# Shaping a nanobody against the bacterial Veg protein

A lone tyrosine is the only aromatic residue at the site considered here on Veg, a small bacterial protein. The site is built mostly of strands and loops, and mixes aliphatic side chains with lysines and glutamates.

Target sequence: MKNSLSEIRKKIEAHLGEKVRVRANKGRKKIEEKYGVLEETYPCLFTVKIVEAGHKVSYSYAELLTREVEVELCSTRQKIL

Starting nanobody (VHH): QVQLVESGGGLVQAGGSLRLSCAASGFTGPIIVWWWYRQAPGKEREWVAAIWVGDDWKWYADSVKGRFTISRDNAKNTVYLQMNSLKPEDTAVYYCNVLAKRGGYGMEDYWGQGTQVTVSA

A model of the two together, with the target as the first chain:
């Protein structure tokens, strides 16, 4: 079953306030990992408040679909999507 | 009403120690993460340390690792920053910041007013 943007948004919304690990593929095998809290959702993107800098970063649902970004719940170690 | 009150700042000689506190009150939902930030004169505010409430997971900026310890007291709804081996470079206003759930849906971000730490040579 394909995930629509609204279905992906609902999955993220179910975990607002949870600690996550975000892995971003920057290309050329550069993997960045950041820890944060799922903060808010919007129609095409969601935000994470990042621990290290304390600022918010947005990620699109498209980046989740392409695996350019992965979000893992720290409590269960399960990936969202 | 929501309040974050920092305390424990002051003047200390290099090599000394201070313990900062930030007491929270008036929140309608649970606090999820506590942060400490600092801002030196003429510089951007920078992150210092963080602690997750659920599992007490702690994370520190590289500049303070091994010298600062973040902790909290469950009963007092208070976060602490134990600062050891202080250096003049640690001179700054230190801010408490929290991310908390609202009484309904979503998250709220709150900041304290700050407490001054001055480290003399």
């Amino acid at each position: 079953m394909k995930n629509s943007l609204s279905e992906i948004r609902k999955k993220i919304e179910a975990h607002l306030g949870e600690k996550v690990r975000v892995r971003a593929n920057k290309g050329r095998k550069k993997i960045e990992e950041k820890y944060g809290v799922l903060e808010e959702t919007y129609p095409c993107l969601f935000t994470v408040k990042i621990v290290e800098a304390g600022h918010k970063v947005s990620y699109s649902y498209a980046e989740l679909l392409t695996r350019e970004v992965e979000v893992e719940l720290c409590s269960t170690r399960q990936k969202i999507l | 009403q929501v309040q974050l009150v920092e305390s424990g700042g002051g003047l200390v000689q290099a090599g000394g120690s201070l313990r900062l506190s930030c007491a929270a009150s008036g929140f309608t939902g649970p606090i999820i993460v506590w942060w400490w930030y600092r801002q030196a004169p003429g510089k951007e505010r920078e992150w210092v340390a963080a602690i997750w409430v659920g599992d007490d997971w702690k994370w520190y900026a590289d500049s303070v690792k091994g010298r600062f310890t973040i902790s909290r007291d469950n009963a007092k709804n208070t976060v602490y920053l134990q600062m050891n081996s202080l250096k003049p470079e640690d001179t700054a206003v230190y801010y408490c910041n929290v991310l908390a759930k609202r009484g309904g849906y979503g998250m709220e971000d709150y900041w304290g007013q700050g407490t001054q730490v001055t480290v003399s040579a």

All structures and outcomes below come from modelling, and none has been checked by experiment. Numbering runs sequentially along each chain and follows no antibody scheme. Substituted residues always belong to the binder, and the partners they touch belong to the target. Each variant is built on and compared with the working design, the best one so far. At first this is the starting nanobody, which has no reliable pose on the target.

## Variant 1

I32K puts a charge in CDR1, and L99P constrains the CDR3 backbone. Neither original residue has an assignable contact. The pair is predicted to weaken binding. The pose stays uncertain, so no structural cause can be given.

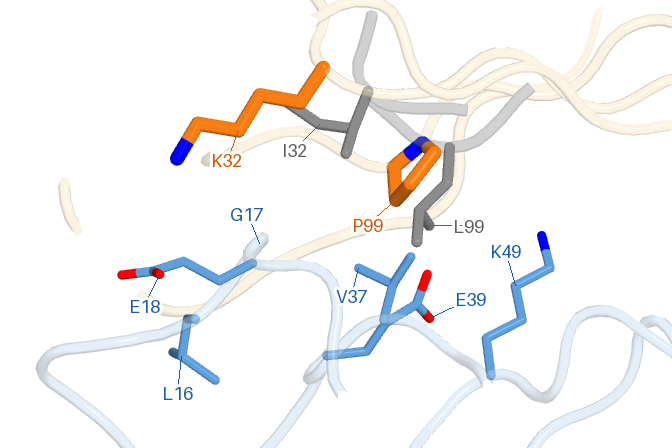
Binder substitutions I32K and L99P with target G17, V37, E39 and K49; in close-ups, old side chains are gray, new ones orange and target residues blue. Dashes in these pictures mark polar contacts in a single prediction; the text counts only contacts that most of the models share.

## Variant 2

V33W enlarges a CDR1 side chain, while M107K adds a charge to CDR3, again at positions without known partners. Weaker binding is predicted, and no dependable pose emerges to explain it.

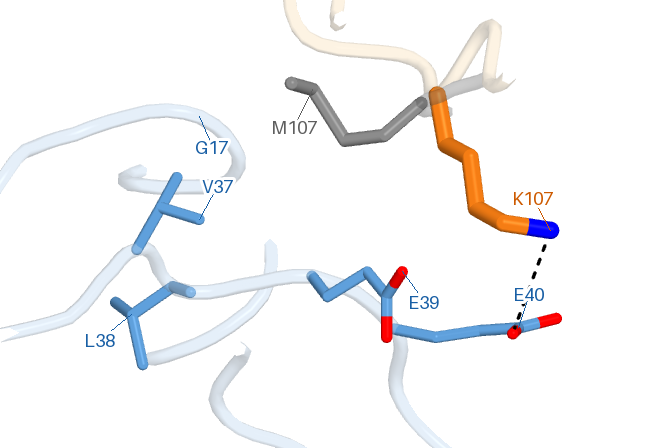
Binder M107K with target G17, V37, E39 and E40.

## Variant 3

D55V in CDR2 and D109V in CDR3 replace two aspartates, whose contacts are undefined, with valines. This too is predicted to weaken binding. Making the loops less acidic and more hydrophobic in this way does not settle the pose.

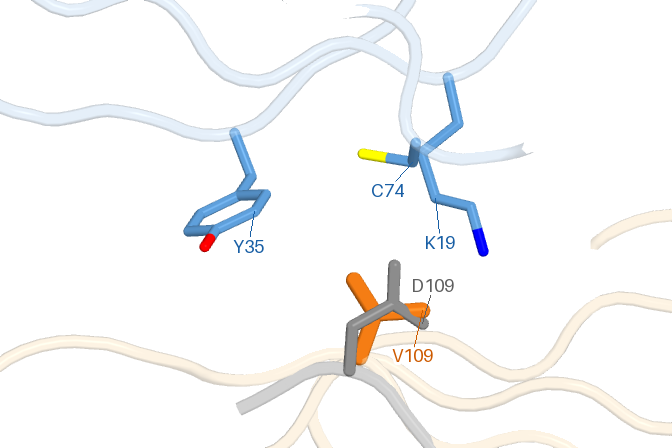
Binder D109V with target K19, Y35 and C74, the old binder laid onto the new pose.

## Variant 4

A50V and W52P both alter CDR2, adding a branch at one position and trading an indole for proline at the other. Neither has established contacts. Predicted binding declines. Proline could distort the backbone, but the placement is too uncertain to tell.

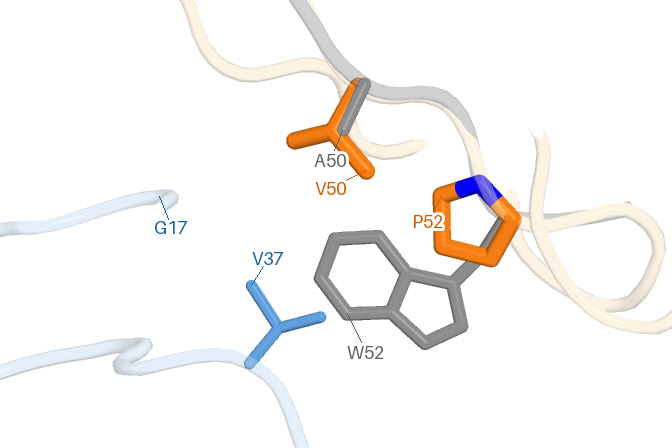
Binder A50V and W52P with target G17 and V37, the old binder laid onto the new pose.

## Variant 5

W57Y shrinks a CDR2 aromatic, and D109W introduces one in CDR3, still without a reference interface. The combination is predicted to weaken binding and yields no reliable pose. The starting nanobody remains the working design.

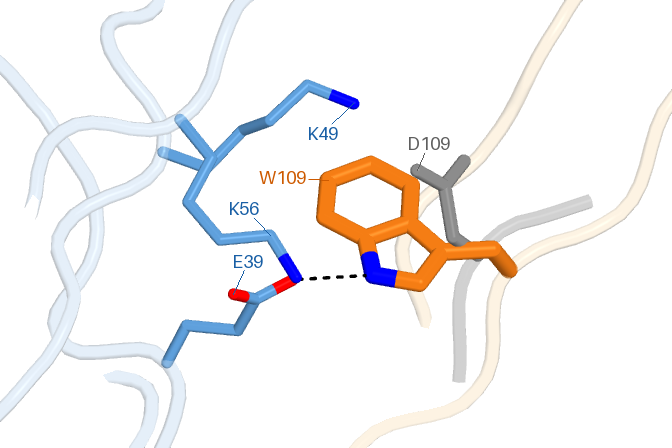
Binder D109W with target E39, K49 and K56.

## Variant 6

I32N makes a CDR1 position polar, and N97W places a large ring in CDR3. The old residues have no defined partners. Together the substitutions are predicted to strengthen binding, and both are carried forward.

A credible pose now appears. N32 hydrogen-bonds to the backbone of target G17, whereas W97 only grazes target K49. A glycine leaves its backbone accessible, which plausibly suits a short amide, although this variant cannot divide the credit.

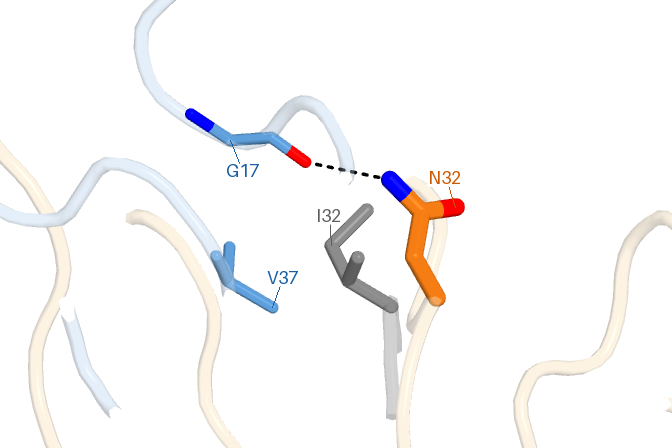
Binder I32N with target G17 and V37.

## Variant 7

L99Q and M107Q make two CDR3 side chains polar. L99 rests on target V37 and K49. M107 lies against target G17 and E39 and shares a backbone-to-backbone hydrogen bond with the latter.

The change is predicted to weaken binding, and the pose becomes unreliable. Glutamine is probably a poorer cover for a valine and the carbon stems of charged residues, though either substitution could be responsible.

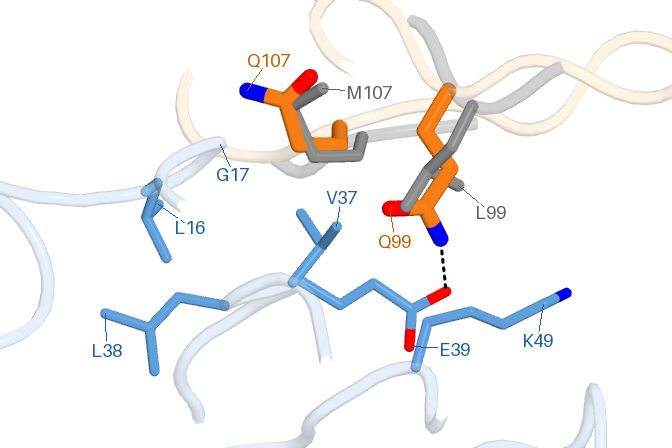
Binder L99Q and M107Q with target G17, V37, E39 and K49.

## Variant 8

W52Q replaces the CDR2 tryptophan that lies against target E18 and K19. On its own, it is predicted to weaken binding. The pose is no longer dependable, suggesting that this position needs nonpolar surface even though its partners are charged.

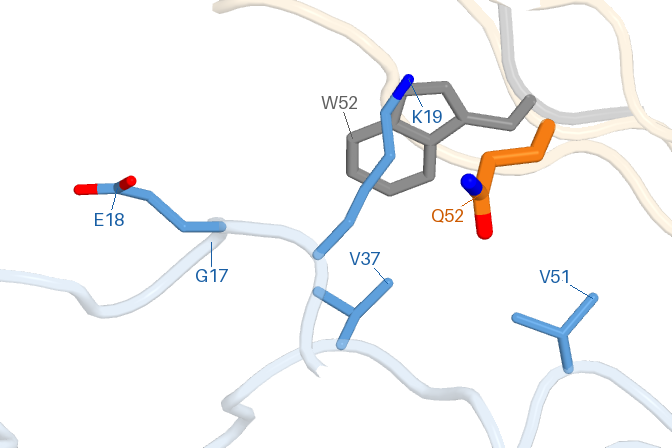
Binder W52Q with target E18, K19 and V37.

## Variant 9

W52M exchanges the same tryptophan, still against target E18 and K19, for a flexible nonpolar chain. This substitution is predicted to strengthen binding greatly and joins the working design.

M52 contacts target K19 and Y35, the site's tyrosine. Elsewhere, binder N32 now rests on K19, and binder V33 and A50 both reach target V51. Two polar links disappear: the salt bridge from binder D55 to target K19, and the backbone hydrogen bond from binder M107 to target E39. Methionine seems to keep the hydrophobic character that glutamine lacks while letting its neighbours seat more closely than tryptophan does.

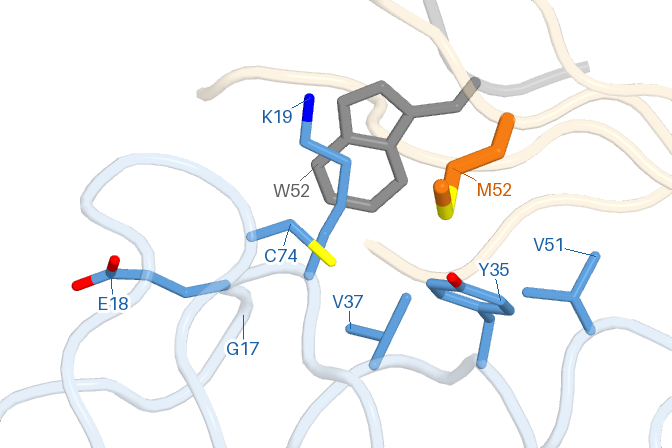
Binder W52M with target E18, K19, Y35 and V51.

## Variant 10

G54S adds a side chain to a CDR2 glycine that brushes target K19, and K101G removes a CDR3 side chain that rests on target L16. A large loss of binding is predicted.

Neither new residue holds a steady contact. Binder M52 gains target V37, and the salt bridge from binder D55 to K19 returns, but binder N32 loses its packing on K19 and binder V33 leaves both V37 and V51. Moving a glycine from one loop to another may alter their shapes enough to unseat CDR1.

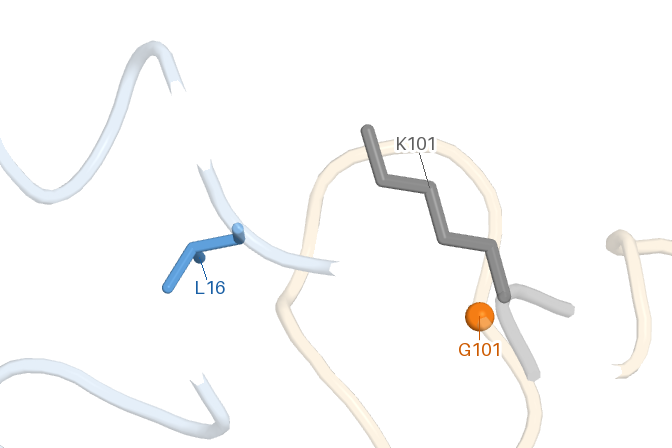
Binder K101G with target L16.

## Variant 11

W57F trims the CDR2 ring that sits on target Y35, and W97N restores the original asparagine where tryptophan skims target K49. The pair is predicted to strengthen binding, and both substitutions are kept.

F57 stays on Y35, while N97 forms a hydrogen bond with K49. A phenyl ring appears sufficient for the tyrosine, and an amide offers the lysine a polar partner, but their separate contributions are unknown. W97 is evidently not needed to hold the pose in this background.

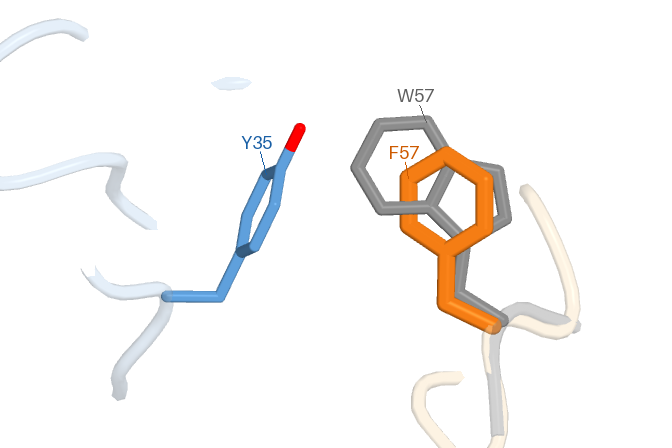
Binder W57F with target Y35.

## Variant 12

V33Y enlarges the CDR1 valine that contacts target V37 and V51. L99T shortens the CDR3 leucine that spans target V37, E39 and K49. Predicted binding falls sharply, and no trustworthy pose remains. Crowding at one position, lost hydrophobic cover at the other, or both could disrupt the packing around V37.

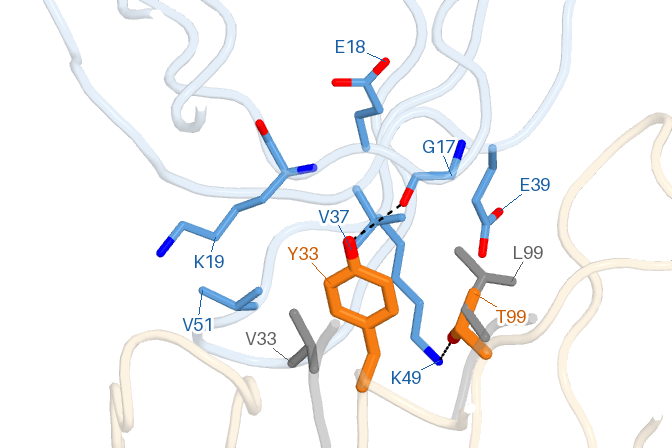
Binder V33Y and L99T with target V37, E39, K49 and V51.

## Variant 13

V33L adds a single carbon to the side chain resting on target V37 and V51. It is predicted to weaken binding greatly.

L33 keeps both partners and also reaches target K19 and G36, so lost contacts do not explain the result. The space is probably fitted to the compact, β-branched valine, and a longer side chain may touch more while fitting less well.

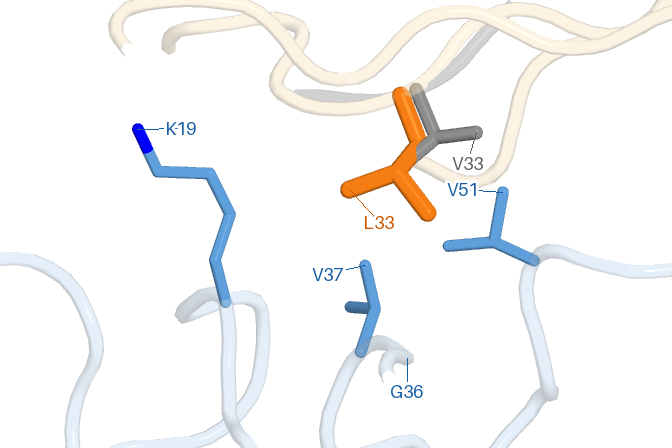
Binder V33L with target K19, G36, V37 and V51.

## Variant 14

K101P and G106K alter two CDR3 residues. K101 now only brushes target L16, and G106 lightly touches L16 and E39. Predicted binding is essentially unchanged, so the working design stays as it is.

P101 has no persistent partner, and K106 lies against target E40 without a salt bridge. This stretch seems tolerant, and the lysine side chain at binder position 101 appears dispensable here.

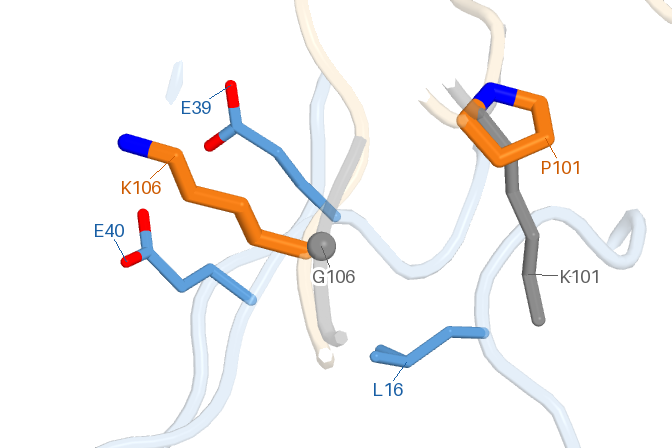
Binder K101P and G106K with target L16, E39 and E40.

## Variant 15

V33Q puts a longer, polar residue in place of the valine on target V37 and V51. Y105I replaces a CDR3 tyrosine that skims target E13, L16 and E40. The variant is predicted to weaken binding markedly.

Q33 still contacts both valines, while I105 only grazes L16. Given variant 13, position 33 is the likelier cause, since glutamine adds length and brings an amide against nonpolar partners. Y105I may also contribute.

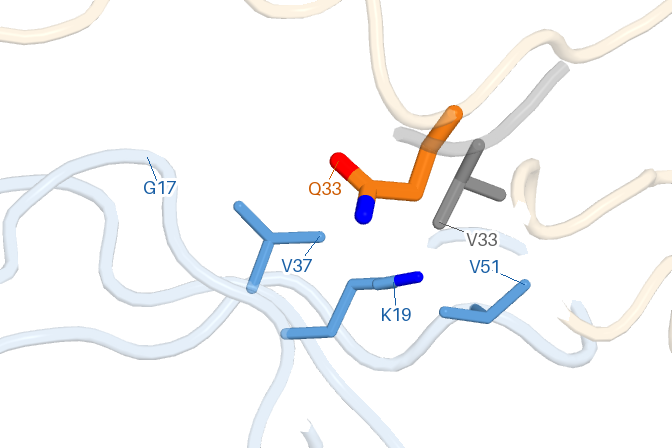
Binder V33Q with target K19, V37 and V51.

## Variant 16

L99F enlarges the leucine on target V37, E39 and K49. D109E lengthens a CDR3 aspartate that forms salt bridges with target K49 and K56 while lying near the like-charged E39. Much weaker binding is predicted.

F99 retains V37 and E39 but not K49. E109 escapes the nearby negative charge yet keeps only the K49 bridge, and binder M107 loses its packing on E39. The larger side chains may displace CDR3 from an arrangement that serves both lysines.

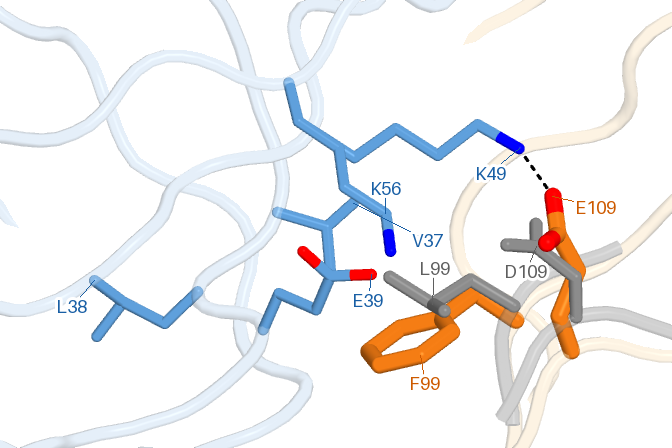
Binder L99F and D109E with target V37, E39, K49 and K56.

## Variant 17

Y105K and G106A change adjacent CDR3 residues. Y105 lightly touches target E13, L16 and E40, and G106 brushes L16 and E39. The pair is predicted to leave binding about the same and is not adopted.

K105 just reaches L16, and A106 has no stable contact. The added charge finds no salt bridge despite the nearby glutamates. That the tyrosine can be spared further implicates V33Q in variant 15.

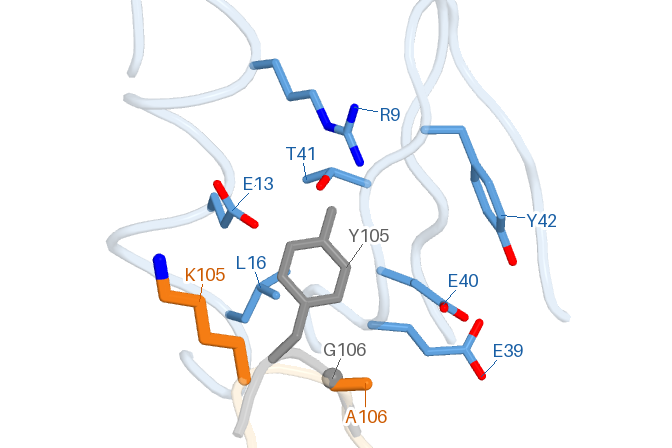
Binder Y105K and G106A with target E13, L16, E39 and E40.

## Variant 18

N32Y replaces the CDR1 asparagine that hydrogen-bonds to the target G17 backbone and rests on K19. L99F again replaces the leucine on target V37, E39 and K49. Together they are predicted to weaken binding greatly.

Y32 lies against G17 and K19 without the hydrogen bond, and F99 extends its contacts to target K56. Binder D55 regains its bridge to K19 and binder D109 is no longer close to E39, but binder V33 loses V37. The rings may push CDR1 off its seat, though neither substitution is tested alone.

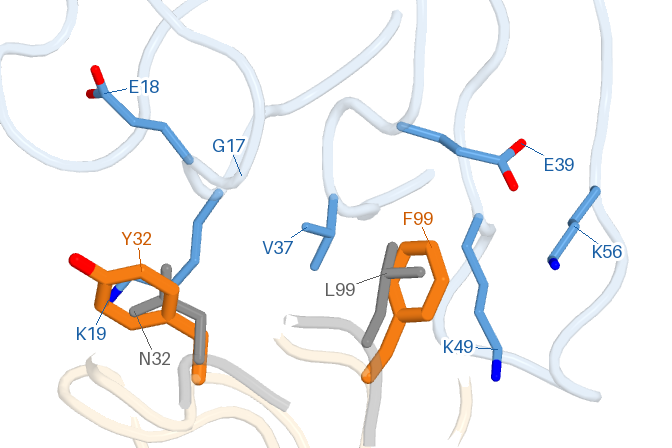
Binder N32Y and L99F with target G17, K19, V37, E39, K49 and K56.

## The best design and what the site favors

The best design overall is variant 11, which differs from the start by I32N, W52M and W57F. It has a confidently modelled interface and is predicted to bind far more strongly than the starting nanobody.

Final sequence: QVQLVESGGGLVQAGGSLRLSCAASGFTGPINVWWWYRQAPGKEREWVAAIMVGDDFKWYADSVKGRFTISRDNAKNTVYLQMNSLKPEDTAVYYCNVLAKRGGYGMEDYWGQGTQVTVSA

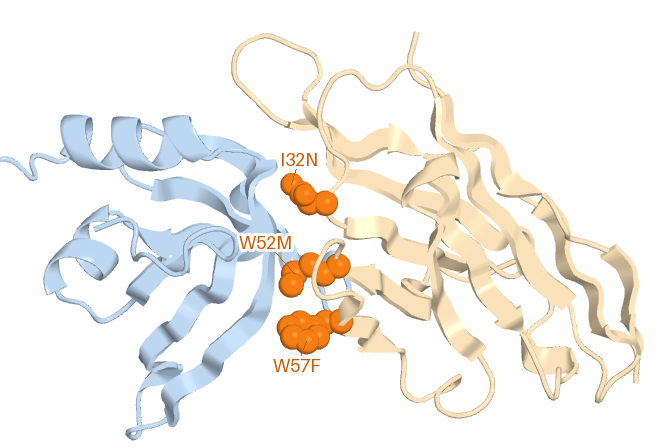
The whole final complex, with the target pale blue, the binder pale orange and side chains that differ from the start as orange spheres.

The predictions favor closely fitted nonpolar side chains over target V37, V51 and Y35. The clearest preferences, each supported by a single substitution, are a compact valine at binder position 33 and a flexible methionine at 52. Binder L99 and M107 cover the V37 and E39 side, A50 meets V51, and F57 rests on Y35. Three binder tryptophans, never varied, complete the surface: W35 on target K49, V51 and G54, with a hydrogen bond to the V51 backbone; W47 on target E52 and A53; and W59 on target Y35, V51 and E52.

Around this core, the models favor short polar residues. Binder N32 bonds to the target G17 backbone, N97 bonds to K49, and D109 bridges K49 and K56, while the backbone of binder V53 bonds to K19. Binder positions 101, 105 and 106 appear more permissive, although the pairing of G54S with K101G fares badly.

The predictions argue against larger residues at binder position 33 and glutamine at 52 and, on the evidence of paired substitutions only, against polar or aromatic replacements for L99. They give no reason to pursue extra contacts, or the salt bridge from binder D55 to target K19, at the expense of the fit over the two target valines.